# Designing a minibinder for a Capnocytophaga DUF4286 protein

The target is a DUF4286 domain-containing protein from Capnocytophaga. Its site consists mainly of an exposed strand, a neighbouring helix and the hydrophobic groove between them.

Target sequence: MPYVFNLFINWLQSYELFIIFAKNKWVMYVYNLTVVISDEVFPQWQEWLQNVYLPTINTNKAIERVRVFKVLNVPEKHYAIHHETTSPAQLLYFIEHTIPKLLQQSAESFGEKVLFWGTQLKEVKSEE

Starting minibinder, 83 residues: MSKKEKLKVTLGFEGTPPFLHQQLYVGNKDKGIVAMVTNPELNKEAPVIVVHKGKRYKGTAILRKEDDKYYLDVDATEDDDED

Co-folded model of the target and the binder:
């Protein structure tokens, strides 16, 4: 292989390692929204989640990633929604302004048949 | 709209509140309202944010238990975040 090509490959590898190292320095902040849904409204809630909630979150620049988990091995329809960002200030604004507006829409449709709880989380990284 | 509206309301709900969570959300369909209470403790004031008919309110709330039911007594004032 040409010497110039090998230098280019080594530069790319160093850049990739730098990016991985820099990402490992940033901690994620997560708002976990716990949702419990009555069987009576579960199908309608699933449609609201997919058609209203998630699209609204995915267009919000404060949230870098959203993931929805079903809680296993419990009798209720129980979900956890993780809203992830590197900015704790943007997360606090999101919690205080965006989430209450979205959940007011849930209250109008489902009332007490859909319950929500929230927990702020900060990533704890392995020592490196 | 130079005067801030006051909101006093009691919201009942079913289920046991999860005291291990930072925020408890209590909604009511007929009123079209949701209250977000931060770090609630029974019979103690806690910060609350309320959204009702698209308006945001901020204040305090008290979570109480009577018999086997829970109630959230809200005392809040309209919050103009762009002031």
């Amino acid at each position: 292989m040409p010497y110039v090509f090998n230098l280019f490959i080594n530069w790319l590898q160093s850049y990739e390692l730098f990016i991985i190292f820099a990402k490992n320095k940033w901690v994620m902040y997560v708002y976990n929204l716990t949702v419990v849904i009555s069987d009576e409204v579960f199908p309608q809630w699933q449609e609201w989640l997919q058609n209203v909630y998630l699209p609204t979150i995915n267009t919000n620049k404060a949230i870098e990633r959203v993931r929805v988990f079903k809680v296993l091995n419990v009798p209720e329809k129980h979900y956890a929604i993780h809203h992830e960002t590197t900015s704790p200030a943007q997360l606090l604004y999101f919690i205080e302004h965006t989430i209450p507006k979205l959940l007011q829409q849930s209250a109008e449709s489902f009332g007490e048949k859909v319950l929500f709880w929230g927990t702020q989380l900060k990533e704890v990284k392995s020592e490196e | 709209m130079s005067k801030k509206e006051k909101l006093k309301v009691t919201l009942g709900f079913e289920g046991t509140p999860p005291f291990l969570h930072q925020q408890l959300y209590v909604g009511n369909k007929d009123k079209g309202i949701v209250a977000m209470v931060t770090n609630p403790e029974l019979n103690k004031e806690a910060p609350v944010i309320v959204v009702h008919k698209g308006k945001r309110y901020k204040g305090t709330a008290i979570l109480r238990k009577e018999d086997d039911k829970y109630y959230l007594d809200v005392d809040a004032t309209e919050d103009d975040d762009e002031d």

All structures and binding outcomes here are a model's predictions, with nothing measured in the laboratory. Each replacement is made in the binder, starting from the best design so far.

## The paired strands

Problem: Binder Y25 pairs its backbone with target F116, hydrogen-bonds to Y31 and nestles among L33, I99, L103, F116 and W117. What follows from Y to M at position 25?

Solution: A large predicted loss. The model cannot place the binder reliably, which suggests that flexible methionine substitutes poorly for a ring in this groove.

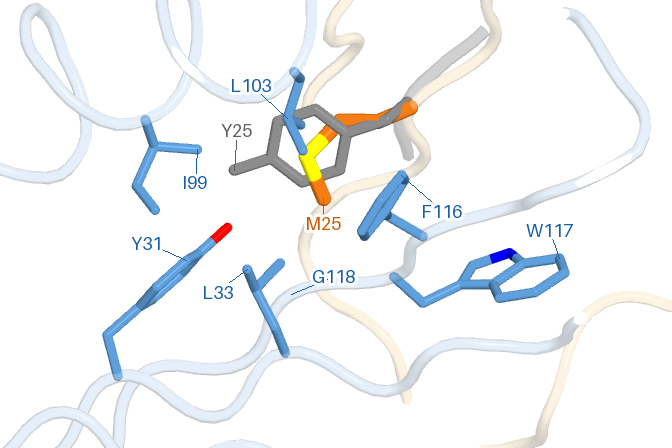
Y to M at position 25 near target Y31, L103 and F116, with the old side chain gray, the new orange and target residues blue. The close-ups each come from a single predicted structure, whose polar contacts are dashed; the text goes by what most predictions agree on, which may be fewer bonds.

Problem: Binder Q23 touches target Y31 and G118, hydrogen-bonding to the first and pairing backbones with the second. How does Q to L at position 23 fare?

Solution: It is predicted to diminish binding greatly, and no dependable complex emerges. Leucine's inability to form a side-chain hydrogen bond is a likely cause.

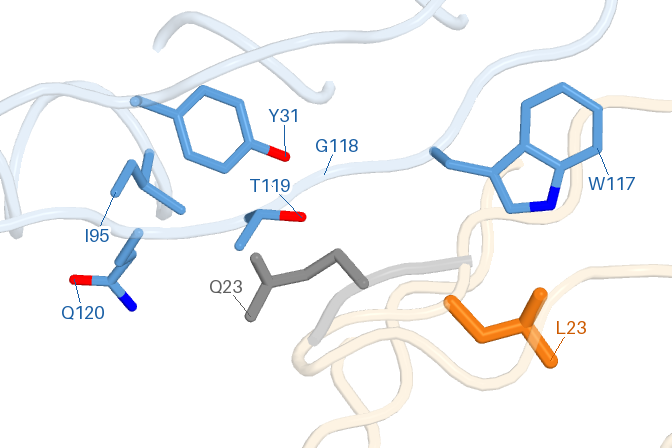
Q to L at position 23, beside target Y31 and G118.

## Along the target helix

Problem: Binder R56 hydrogen-bonds to the backbone of target E96 and leans on H97. What does R to I at position 56 do?

Solution: It brings a predicted loss. Isoleucine touches target H97 and K101, but the hydrogen bond goes, and binder M36 and I49 leave target P100. Arginine may help seat the binder against the helix.

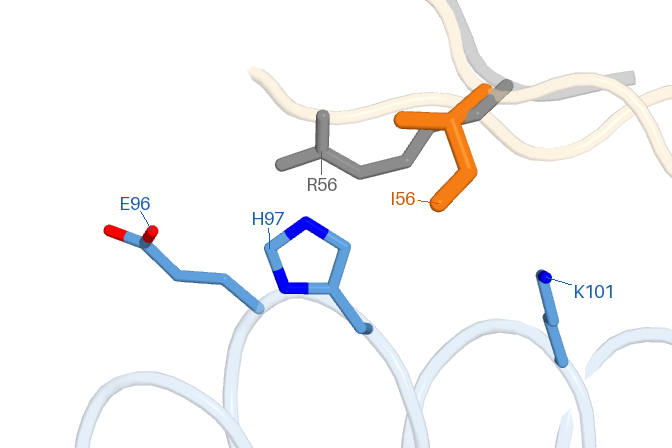
R to I at position 56, with target E96, H97 and K101.

Problem: Binder G12 grazes target E112, while binder V51 rests on target P100, K101 and Q104. What comes of G to R at position 12 with V to L at position 51?

Solution: Predicted binding falls sharply, leaving the binder's placement uncertain. Either larger side chain might crowd the interface.

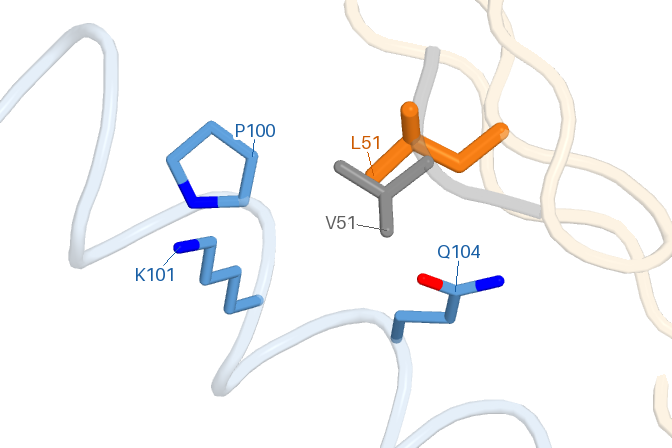
V to L at position 51, with target P100, K101 and Q104.

Problem: Binder Q23 bonds to target Y31 and G118, and the backbone of binder G32 to target Q104. What about Q to S at position 23 with G to Y at position 32?

Solution: The predicted loss is large, with no reliable structure to inspect. Serine may fall short of target Y31, or tyrosine may not fit where glycine does.

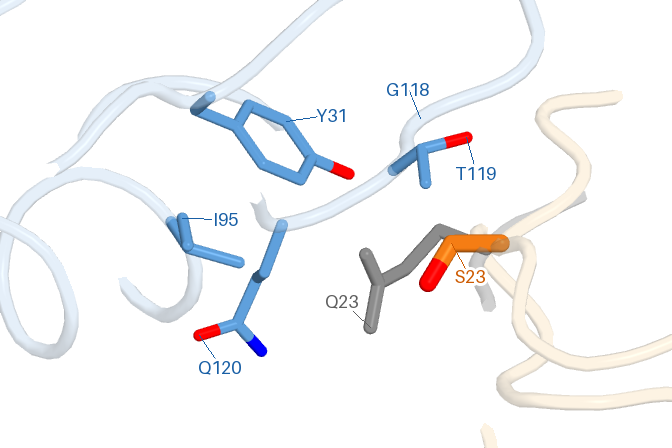
Q to S at position 23, near target Y31 and G118.

## Around the groove's rim

Problem: Binder H21 lies against target W117 and hydrogen-bonds to T119. What is the effect of H to A at position 21?

Solution: Predicted binding is about the same, and the replacement is not kept. Alanine still touches target W117, so the lost hydrogen bond appears dispensable.

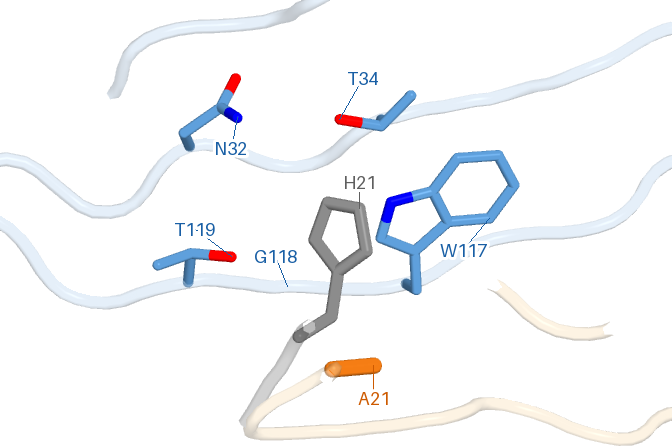
H to A at position 21, beside target W117 and T119.

Problem: Binder H52 has no lasting contact with the target. How does H to Q at position 52 fare?

Solution: A predicted gain makes this the best design so far. Glutamine only brushes target Q104, and binder V34 takes over from M36 against target P100. These small shifts do not clearly explain the gain.

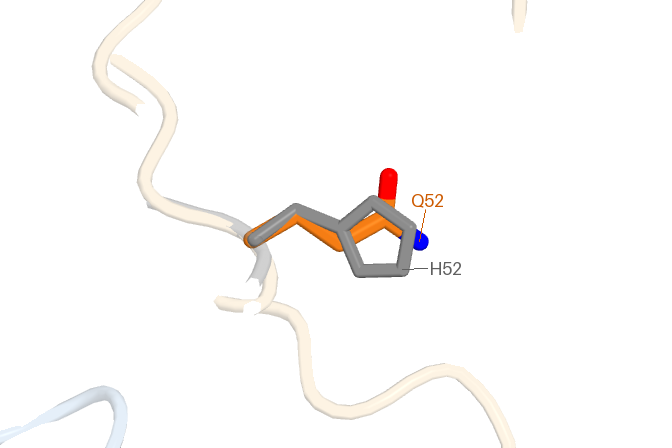
H to Q at position 52, with no target residue close enough to draw.

Problem: Binder V34 meets target P100, L103 and Q104, and binder E82 meets target H97. What follows from V to N at position 34 with E to W at position 82?

Solution: The pair is predicted to diminish binding. Asparagine loses target P100, while tryptophan touches H97 and K101. A polar amide beside hydrophobic target L103 may be costly, though either replacement could be responsible.

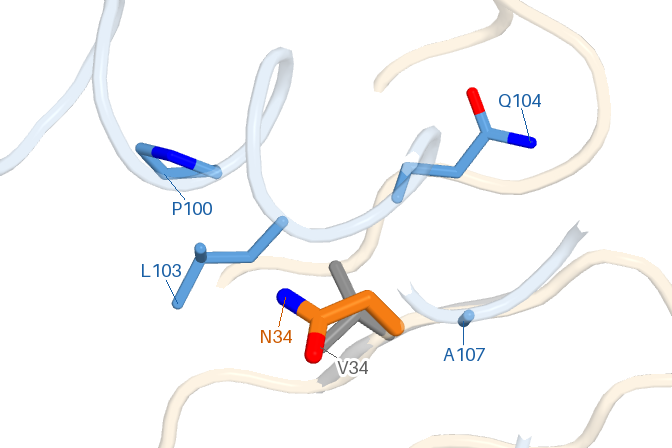
V to N at position 34, with target P100, L103 and Q104.

Problem: Binder K29 lies along target E108 and S109, and binder E82 against target H97. What do K to L at position 29 and E to A at position 82 bring?

Solution: A predicted loss. Leucine retains both contacts and adds a backbone hydrogen bond to target E112, while alanine scarcely reaches H97. Removing a positive charge near target glutamates could matter, as could the reduced H97 contact.

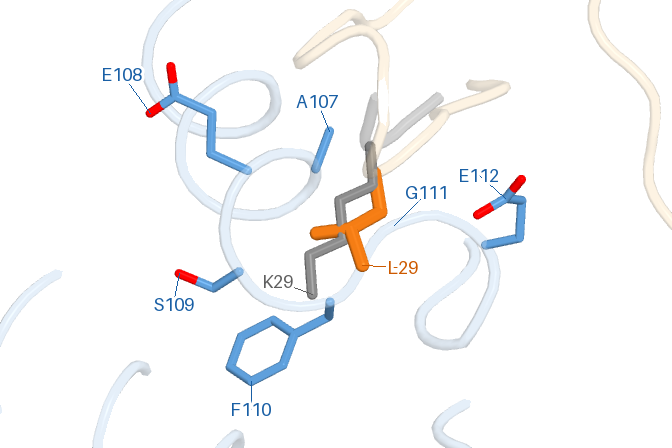
K to L at position 29, near target E108, S109 and E112.

## The binder's sheet and flanking loops

Problem: Binder Q23 hydrogen-bonds to target Y31 and pairs with the G118 backbone. What happens with Q to H at position 23?

Solution: It is predicted to boost binding and is carried forward. Histidine preserves both bonds and also rests against target G118. Its ring plausibly combines the polarity that leucine lacks with a snugger fit.

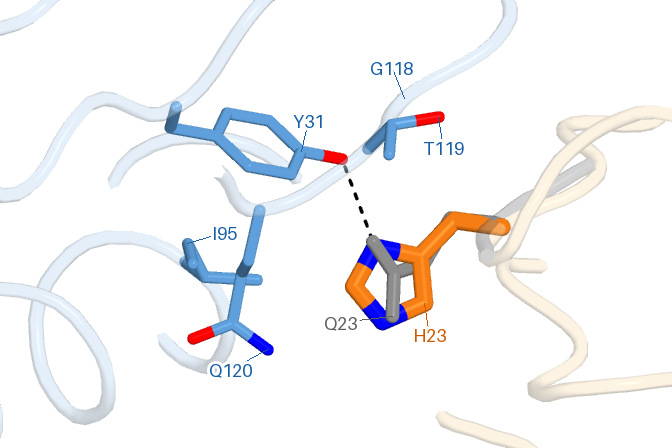
Q to H at position 23, beside target Y31 and G118.

Problem: Binder loop residues E14 and L20 make no consistent target contact. What comes of E to P at position 14 with L to S at position 20?

Solution: There is a predicted gain, and both are kept. Neither new residue steadily touches the target, but binder T10 now reaches target E112 and L115, and binder F13 reaches target E76. A change in loop shape may be responsible.

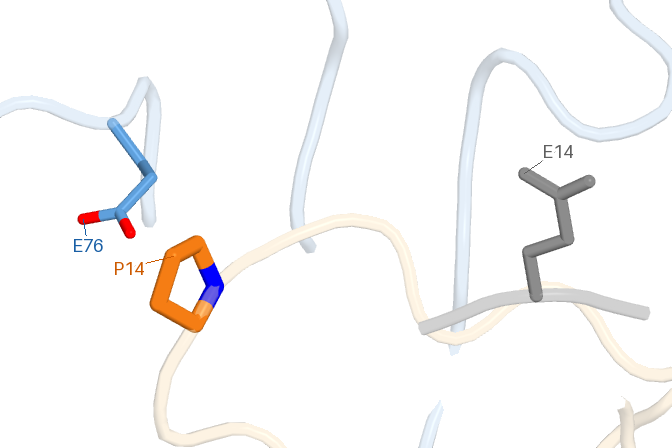
E to P at position 14 near target E76, with the old binder overlaid on the new pose.

Problem: Binder I49 touches target E96, and binder D81 skims target H97. How does I to Y at position 49 fare with D to Q at position 81?

Solution: Predicted binding drops steeply. Tyrosine touches target E96 and P100, glutamine has no stable partner, and the recent contacts of binder T10 and F13 vanish. The bulky ring may shift the binder, or the lost charge may matter.

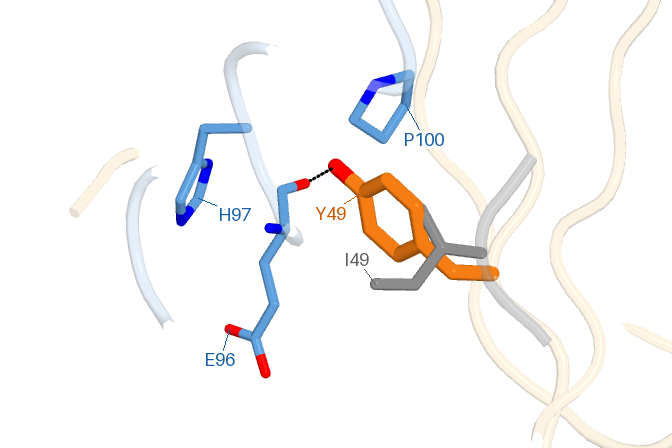
I to Y at position 49, with target E96, H97 and P100.

Problem: Binder Y25 fills the groove, while binder K53 just reaches target Q104. What about Y to R at position 25 with K to M at position 53?

Solution: The result is a large predicted loss, without a trustworthy complex. Putting charge in a hydrophobic groove is the likelier cause, though this design cannot separate the two replacements.

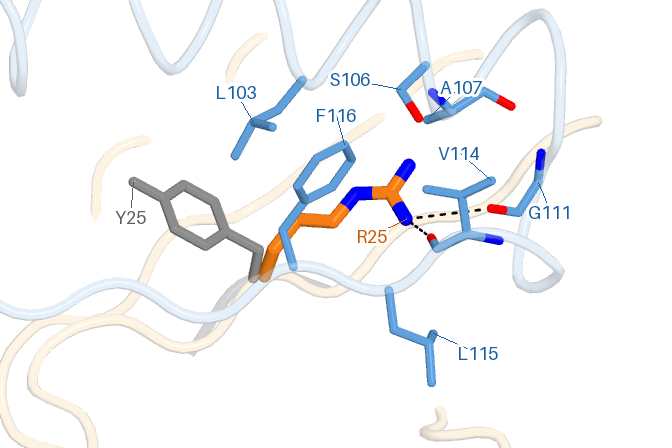
Y to R at position 25, near target L103, L115 and F116.

Problem: Binder H21 touches target W117, and binder V74 has no regular target partner. What follows from H to A at position 21 with V to A at position 74?

Solution: Together they are predicted to boost binding, giving the best design so far. Binder A21 still touches target W117, joined by binder P18, and binder P14 displaces T10 at target E112 and L115. Binder A74 stays off the target. Alanine at 21 alone is neutral in the starting design, so the gain may depend on position 74 or the intervening replacements.

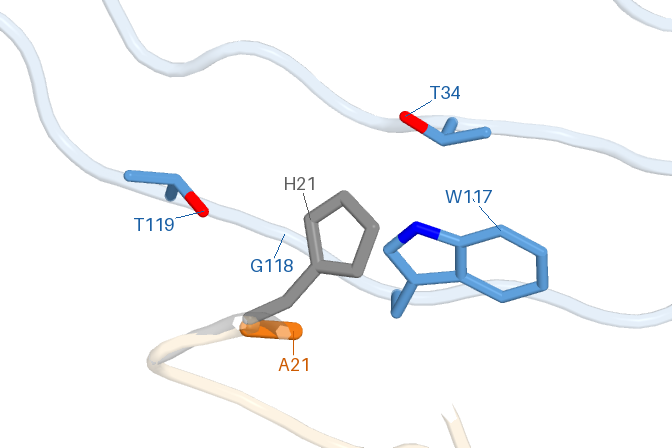
H to A at position 21, with target W117, G118 and T119.

Problem: Binder Y25 sits in the groove, hydrogen-bonded to target Y31. What does Y to F at position 25 do?

Solution: Predicted binding holds roughly level, and tyrosine stays. Phenylalanine loses that bond but preserves the hydrophobic contacts and backbone pairing. Set beside methionine and arginine, this suggests that the aromatic ring matters more than the hydroxyl.

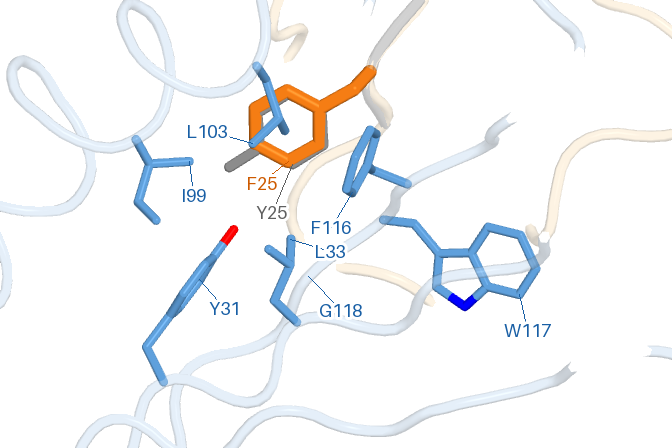
Y to F at position 25, among target Y31, L33, I99, L103 and F116.

## The helix-facing surface and tail

Problem: Binder D83 ends the chain without a persistent target contact. How does D to S at position 83 fare?

Solution: Little change is predicted, and serine is not adopted. Its backbone hydrogen-bonds to target Y93, while binder D81 loses packing against target H97, perhaps an even trade.

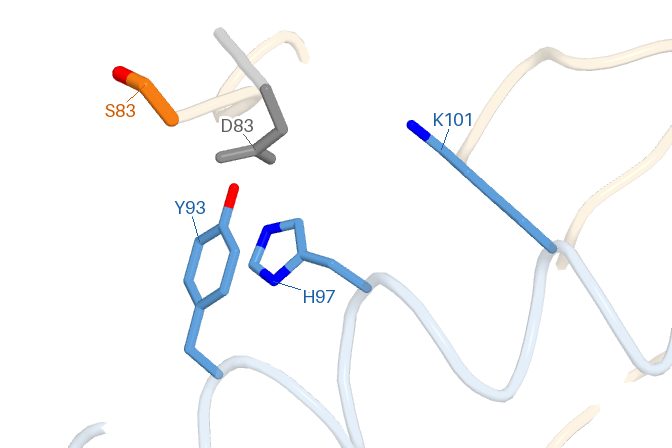
D to S at position 83, near target Y93 and H97.

Problem: Binder I49 covers target E96 and P100, and binder V51 covers target P100 and Q104. What comes of I to N at position 49 with V to T at position 51?

Solution: A large predicted loss. Asparagine loses steady contact, threonine retains only target Q104, and binder M36 and R56 lose helix contacts too. Polar side chains probably suit the nonpolar ring of target P100 poorly.

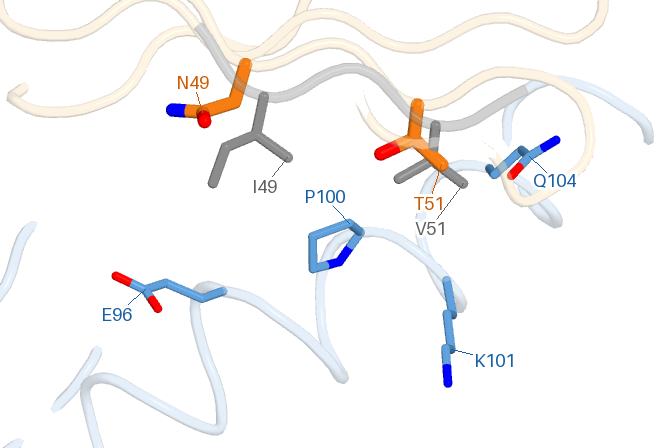
I to N at position 49 and V to T at position 51, with target E96, P100 and Q104.

## The whole interface

The best design overall shows a large predicted gain over the start, with a confidently modelled interface. Its replacements leave the binder with P14, S20, A21, H23, Q52 and A74.

Final sequence: MSKKEKLKVTLGFPGTPPFSAQHLYVGNKDKGIVAMVTNPELNKEAPVIVVQKGKRYKGTAILRKEDDKYYLDADATEDDDED

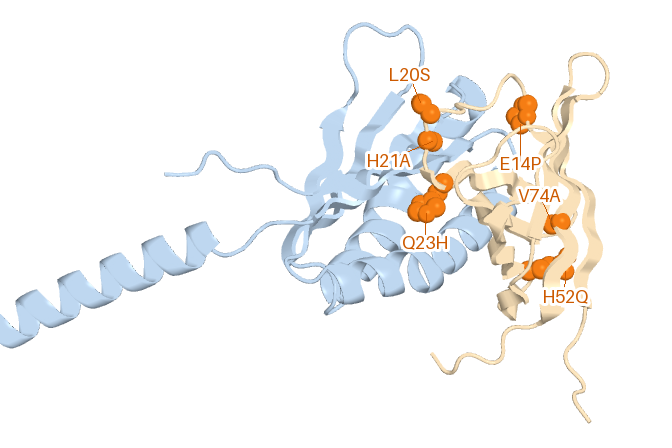
The final complex, with the target pale blue, the binder pale orange and side chains that differ from the start as orange spheres.

The predictions favor a binder strand whose positions 22, 23 and 25 pair with the backbone of target G118 and F116. Position 25 suits an aromatic ring, either tyrosine or phenylalanine. Position 23 suits a hydrogen-bonding partner for target Y31, with histidine the best of those tried.

Against the target helix, they favor compact hydrophobic side chains at binder positions 34, 49 and 51, and arginine at 56. Replacements with little direct contact can also bring predicted gains, possibly by adjusting how the binder sits.

They argue against removing the ring at 25 or the hydrogen bonding at 23 and 56. With less certainty, since these replacements come in pairs, they also discourage polarity at 34, 49 and 51, extra bulk at 12, 32, 49 and 51, and removing the charges at 29, 81 and 82.